Q: The target is an SH3 domain-containing protein, with this sequence: MESHDQELCRVIADYRSAYPDPIALSAGDELTIEDRETEWSGWIWCTTREGKSGWVPEKYVQRSGSTGVAERDYDAMELSVTEGEQLTIIEEVSSWYWCRTKDGRLGWVPKQNVEPLRKA

The starting minibinder is: DPYEEIYEFAAEALREAARRGGISPPFYMKVYKRAKRFAERLMREYGLSEEEQRSLYRAMLRALSEIAARLAQ

Structure prediction before any mutation:
Amino acid sequence: MESHDQELCRVIADYRSAYPDPIALSAGDELTIEDRETEWSGWIWCTTREGKSGWVPEKYVQRSGSTGVAERDYDAMELSVTEGEQLTIIEEVSSWYWCRTKDGRLGWVPKQNVEPLRKA
Amino acid sequence: DPYEEIYEFAAEALREAARRGGISPPFYMKVYKRAKRFAERLMREYGLSEEEQRSLYRAMLRALSEIAARLAQ
């Protein structure tokens, strides 16, 4: 029987991805970091050597000034979800859930756009 | 009317975020937190019941989603 219960939530307000082709990192990837408003939210604006840019949790990057190295694999993919959808919560970072849809898609969703279905 | 006020607040705040190159996790969260505080102020100013407070909160979330989706195009 399951010793790790899945955390479920239901979408209570639509969320649509702002970046349909988001940044993805492999551990060890070298990044350029820009000083934007990232420091007030715990996310930093990074650019890969291929020129892809996106927001990355600062805790996933070992920063050295204006450059850094990805400490883990990371995918900035955001889910576009519609009110009433049920999602599985996999991780939580800085007020966002990394979720899986019923058809297997993975992505970030803001916590306020969902309501946990499972009792704590 | 508090519903129109929260919608207009959300729209102005999200337009600013869109001008910065899109609606990102940190900007969306910042707008949400400001909108929530504004909604809570409206709840007190209009003396909303608990049911009306939940309704305004949902309306706020819906407005943020609708406006963000429109601006993300």
């Amino acid at each position: 029987m399951e010793s790790h219960d899945q955390e479920l939530c239901r979408v209570i307000a639509d969320y649509r991805s702002a970046y349909p082709d988001p940044i993805a990192l492999s551990a060890g990837d070298e990044l350029t970091i820009e000083d934007r408003e990232t420091e007030w939210s715990g996310w930093i604006w990074c650019t890969t050597r291929e020129g892809k840019s996106g927001w990355v949790p600062e805790k996933y990057v070992q920063r050295s000034g204006s450059t850094g190295v990805a400490e883990r694999d990371y995918d900035a993919m955001e889910l576009s979800v519609t009110e009433g959808e049920q999602l599985t919560i996999i991780e939580e970072v800085s007020s966002w859930y990394w979720c899986r849809t019923k058809d297997g898609r993975l992505g970030w969703v803001p916590k306020q756009n969902v309501e946990p279905l499972r009792k704590a | 009317d508090p519903y129109e006020e929260i919608y207009e607040f959300a729209a102005e705040a999200l337009r600013e975020a869109a001008r910065r190159g899109g609606i990102s996790p940190p900007f969306y969260m910042k707008v949400y937190k400001r909108a929530k505080r504004f909604a809570e102020r409206l709840m007190r100013e209009y003396g909303l019941s608990e049911e009306e407070q939940r309704s305004l909160y949902r309306a706020m979330l819906r407005a943020l989603s609708e406006i963000a989706a429109r601006l993300a195009q």

A: All structures and changes in binding discussed here are predictions, not measurements.

Q: With S to G at position 24 of the binder, is predicted binding tightened or loosened?

A: Tightened, by the look of it. The loop residue S24 lies against the target's W55 and hydrogen-bonds to it, whereas G24 makes a backbone hydrogen bond to the target's Y19. Having no side chain, glycine may let the loop settle more easily. G24 enters the parent sequence, the best design so far.

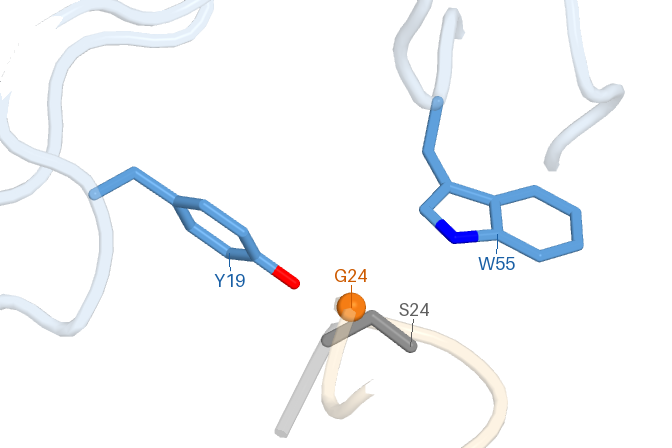
S to G at binder position 24, with the old side chain in gray, the new residue in orange, and the target's Y19 and W55 in blue. Throughout, dashed lines are the polar contacts of just the one model drawn; the text goes by what most predictions agree on, which may be fewer bonds.

Q: Would S to W at position 65 be expected to raise or lower binding relative to that parent?

A: Lower it sharply, most likely. S65, in helix 3, rests on the target's Y15 and hydrogen-bonds to the backbone of its D14 and R16. With tryptophan, the binder cannot be placed reliably, perhaps because the rings need too much room. S65 stays.

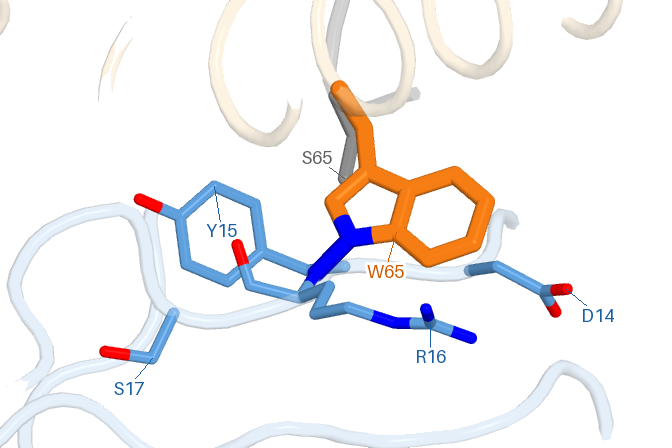
S to W at position 65, with the target's D14, Y15, R16 and S17.

Q: Is R to Y at position 62 predicted to be an improvement?

A: No, a step backward. From helix 3, R62 touches the target's A13 and forms a salt bridge with its E83. Tyrosine trades these for contact with the target's D14, which probably cannot make up for the lost charge pair. R62 is kept.

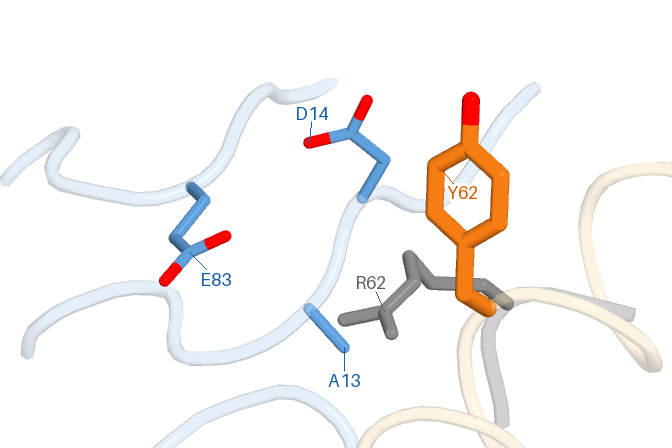
R to Y at position 62, with the target's A13, D14 and E83.

Q: Does G to E at position 24 make a stronger or weaker binder?

A: Weaker, as modelled. Glutamate keeps the backbone bond to the target's Y19, packs against its Y19 and W45, pairs with its R36 and hydrogen-bonds to its W55. However, the binder's P25 leaves the target's W43 and W55 for W40, and the binder's P26 also loses W43. Unseating these prolines may outweigh the gains, so G24 remains.

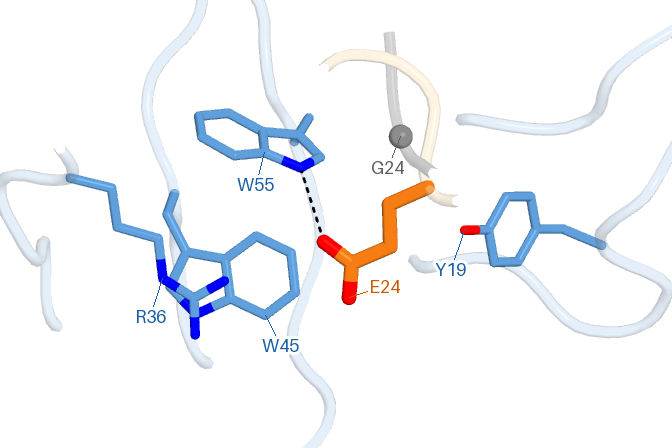
G to E at position 24, with the target's Y19, R36, W45 and W55.

Q: With L to F at position 61, does binding tighten or loosen?

A: It is predicted to loosen greatly. L61, in helix 3, fits against the target's A13 and Q112, while the phenylalanine variant has no dependable bound structure. The ring may be too bulky here, and the parent keeps leucine.

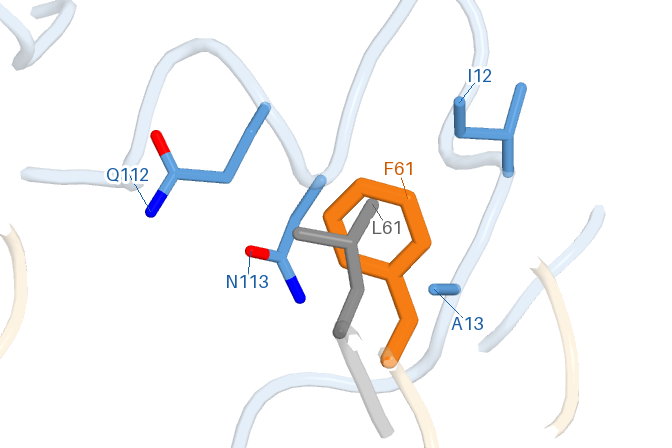
L to F at position 61, with the target's I12, A13, Q112 and N113.

Q: Would E to D at position 66 be expected to raise or lower binding?

A: Neither, most likely. E66, in helix 3, only grazes the target's R16. The shorter aspartate forms a salt bridge with it, but such pairs can be worth little where water competes. The substitution is not carried forward.

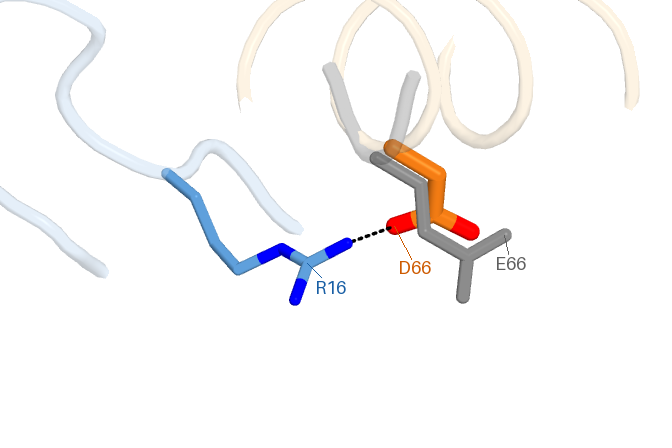
E to D at position 66, with the target's R16.

Q: Is P to Y at position 26 predicted to improve on the parent sequence?

A: No, it is a setback. P26, in helix 2, nestles among the target's T38, W40, W43 and W55. Tyrosine keeps the tryptophans but loses T38, and the binder's G24 loses its bond to the target's Y19. Proline's compact, rigid ring may help shape the adjoining loop, and it stays.

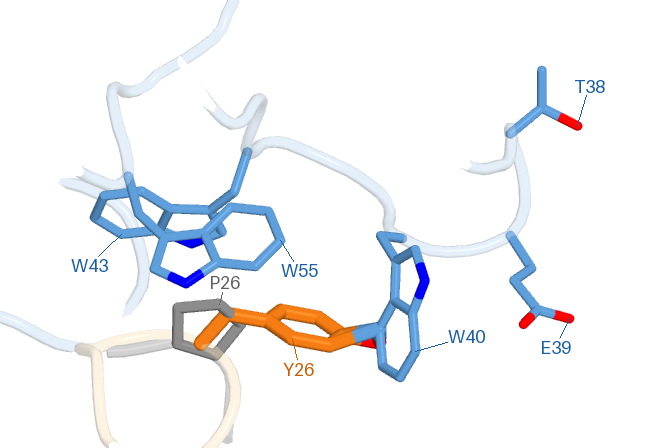
P to Y at position 26, with the target's T38, W40, W43 and W55.

Q: Is the variant with F to Q at position 27 a stronger or weaker binder?

A: Much stronger, in the prediction. F27, in helix 2, contacts the target's T38 and W55. Glutamine keeps only W55, and the bond from the binder's G24 to the target's Y19 disappears. These contacts do not explain so large a gain. Q27 joins the parent sequence.

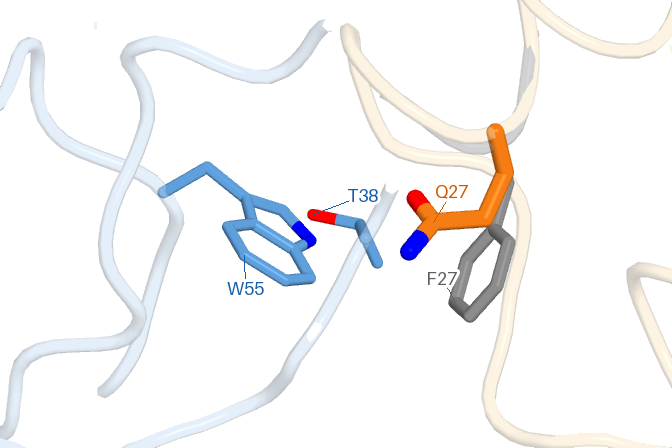
F to Q at position 27, with the target's T38 and W55.

Q: With G to V at position 24, is modelled binding tightened or loosened?

A: Loosened, and by a lot. In this parent, G24 just brushes the target's Y19 and W55. Valine presses on Y19 and its neighbors shift: the binder's P25 swaps the target's W43 for Y19, while the binder's P26 gains W40, Q27 loses W55 and Y28 loses W96. Serine, glutamate and valine all trail glycine, suggesting that this loop needs its flexibility or small size. G24 stays.

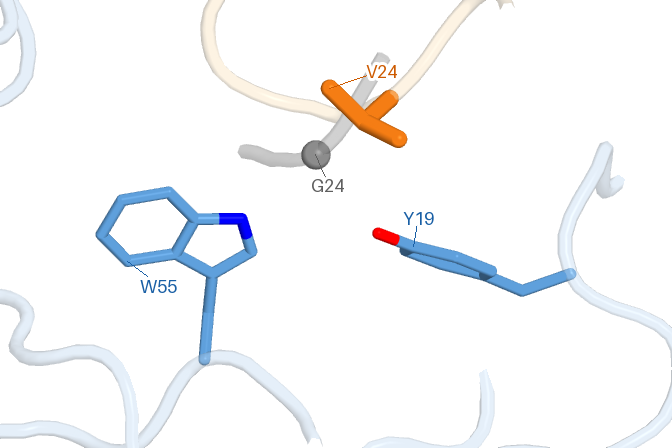
G to V at position 24, with the target's Y19 and W55.

Q: Would A to R at position 68 be expected to raise or lower binding?

A: Raise it, most likely. A68, in helix 3, has no lasting contact with the target. Arginine reaches across to hydrogen-bond with the target's Y15, lie against its A18 and form a salt bridge with its E78. Both length and charge plausibly help, and R68 is carried forward.

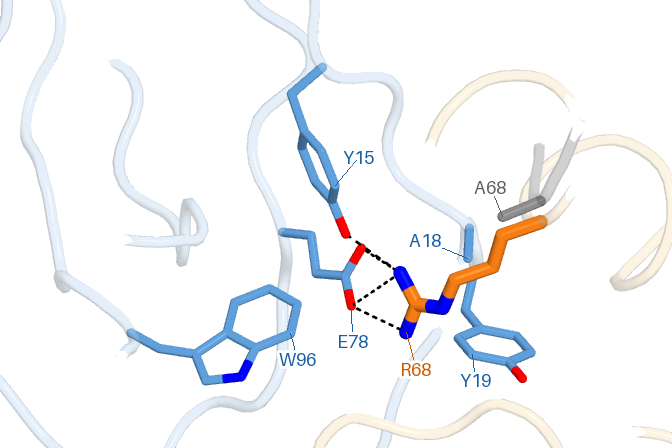
A to R at position 68, with the target's Y15, A18 and E78.

Q: Is R to L at position 58 a predicted improvement on that new parent?

A: No, roughly equal. R58, in helix 3, lies along the target's I12 and A13 and pairs with its E83. Leucine retains only I12, and the binder's Q27 and K30 lose their hydrogen bond and salt bridge, respectively, to the target's E37. Those links appear dispensable, but the parent is unchanged.

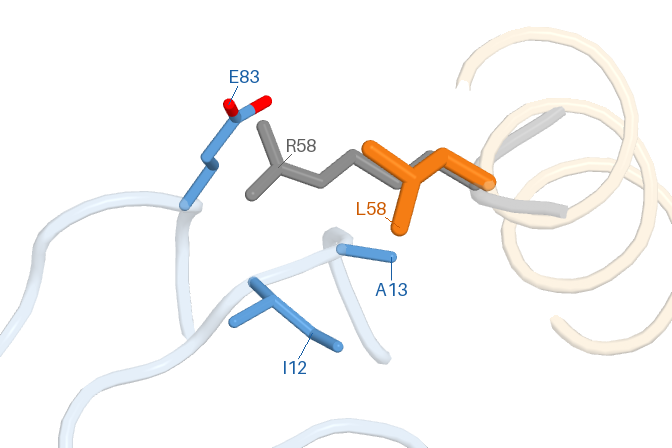
R to L at position 58, with the target's I12, A13 and E83.

Q: Does R to I at position 58 give a stronger or weaker binder?

A: Neither, it is computed to be about on par. Isoleucine preserves contact with the target's I12 and A13 without the salt bridge to its E83, again suggesting that nonpolar contact suffices here. R58 remains.

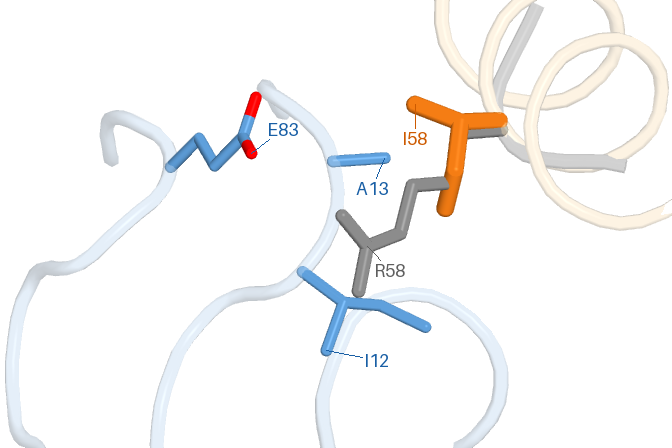
R to I at position 58, with the target's I12, A13 and E83.

Q: With R to Y at position 68, is predicted binding tightened or loosened?

A: Greatly loosened, it seems. Tyrosine still touches the target's Y15 and A18, but forfeits the hydrogen bond to Y15 and the salt bridge to its E78. Those polar links probably matter more than the contact that the binder's Y28 gains with the target's P110. R68 is kept.

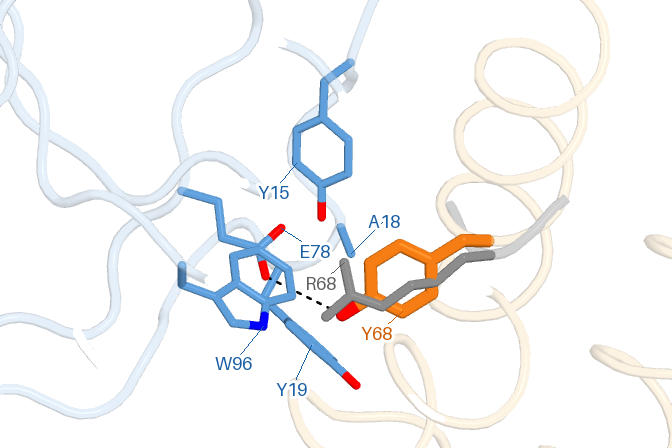
R to Y at position 68, with the target's Y15, A18 and E78.

Q: Would R to E at position 20 be expected to raise or lower binding?

A: It would likely leave binding unchanged. Neither residue at this helix 1 position engages the target consistently, which is presumably why reversing the charge is tolerated. The parent retains R20.

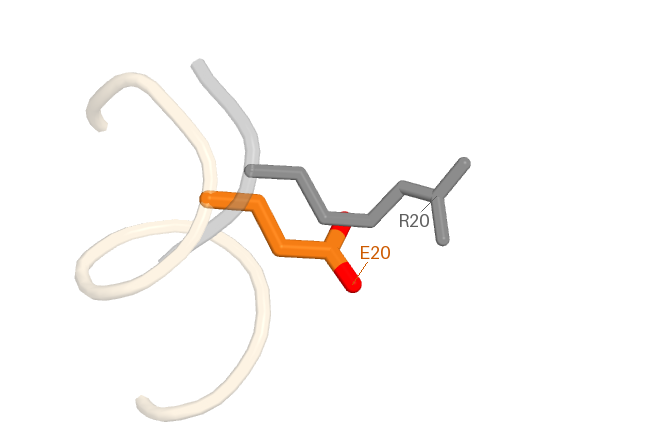
R to E at position 20, with no target residue near enough to show.

Q: Is S to A at position 65 predicted to be an improvement?

A: No, about level. Alanine stays against the target's Y15 but loses the hydrogen bond to its R16 backbone, while the binder's R62 picks up the target's A13. Together with the tryptophan round, this suggests that small size matters more than the hydroxyl. S65 stays.

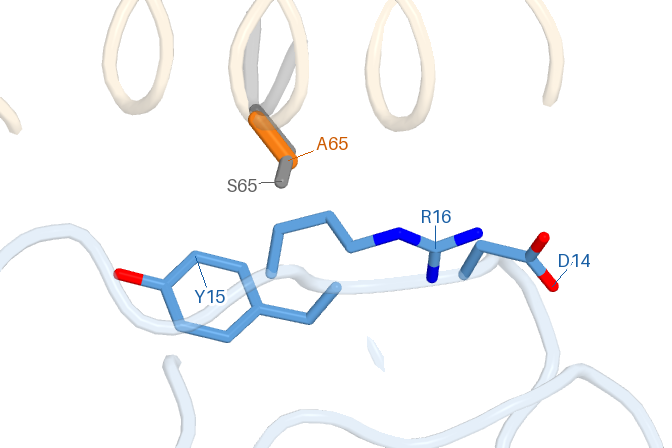
S to A at position 65, with the target's D14, Y15 and R16.

Q: Now that the parent carries Q27 and R68, does L to F at position 61 make it stronger or weaker?

A: Weaker, as modelled. In this round phenylalanine keeps leucine's contacts with the target's A13 and Q112 and adds its N113. The binder's P25 gains a backbone hydrogen bond to the target's W96, and the binder's P26 and Y28 reach the target's S41 and P110, respectively. However, the binder's M29 loses W96. The larger ring may nudge helix 2 into a poorer fit, and L61 is retained.

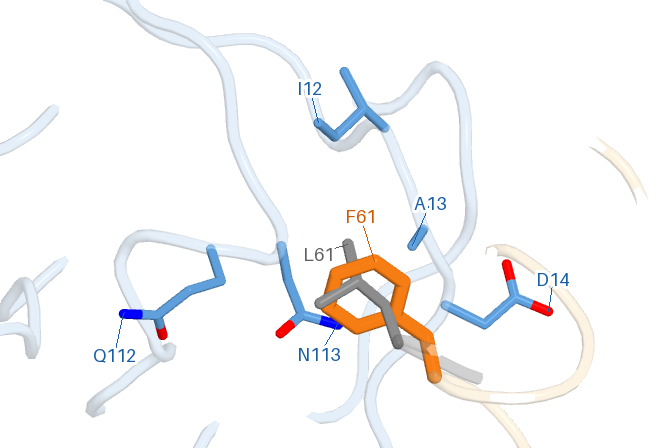
L to F at position 61, with the target's A13, Q112 and N113.

Q: With R to K at position 68, is predicted binding tightened or loosened?

A: Seemingly neither. Lysine reproduces arginine's contacts with the target's Y15, A18 and E78, so either long, positive side chain appears to serve. The binder's Y28 and A69 also meet the target's P110 and R16, respectively, without evident benefit. R68 remains.

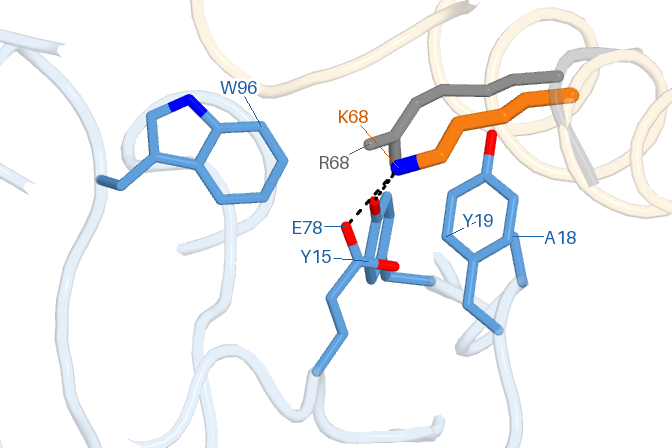
R to K at position 68, with the target's Y15, A18 and E78.

Q: Which design ranks highest overall?

A: The one combining S to G at position 24, F to Q at position 27 and A to R at position 68, which is predicted to bind far better than the start. Its sequence is: DPYEEIYEFAAEALREAARRGGIGPPQYMKVYKRAKRFAERLMREYGLSEEEQRSLYRAMLRALSEIRARLAQ

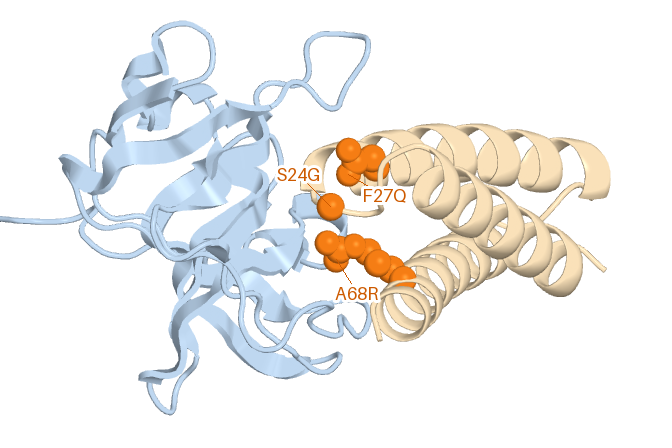
The whole final complex, with the target in pale blue, the binder in pale orange and the side chains that differ from the start as orange spheres.

Q: What does this target want from a binder?

A: The predictions favor nonpolar packing by helix 2. The binder's P25 and P26 sit on the target's W43 and W55, and the binder's P25, Y28 and M29 meet the target's W96. Of these binder positions, only 26 is varied, and proline beats tyrosine. Alongside them, glycine is favored at 24 and glutamine over phenylalanine at 27, where it hydrogen-bonds to the target's E37 in the final model.

On helix 3, they favor leucine at 61, arginine at 62, a small residue at 65 and a long, positive side chain at 68 to reach the target's Y15 and E78. Positions 20, 58 and 66 tolerate the substitutions tried. The predictions argue against side chains at 24 and aromatic rings at 26, 27, 61, 62, 65 and 68, even where they add contacts.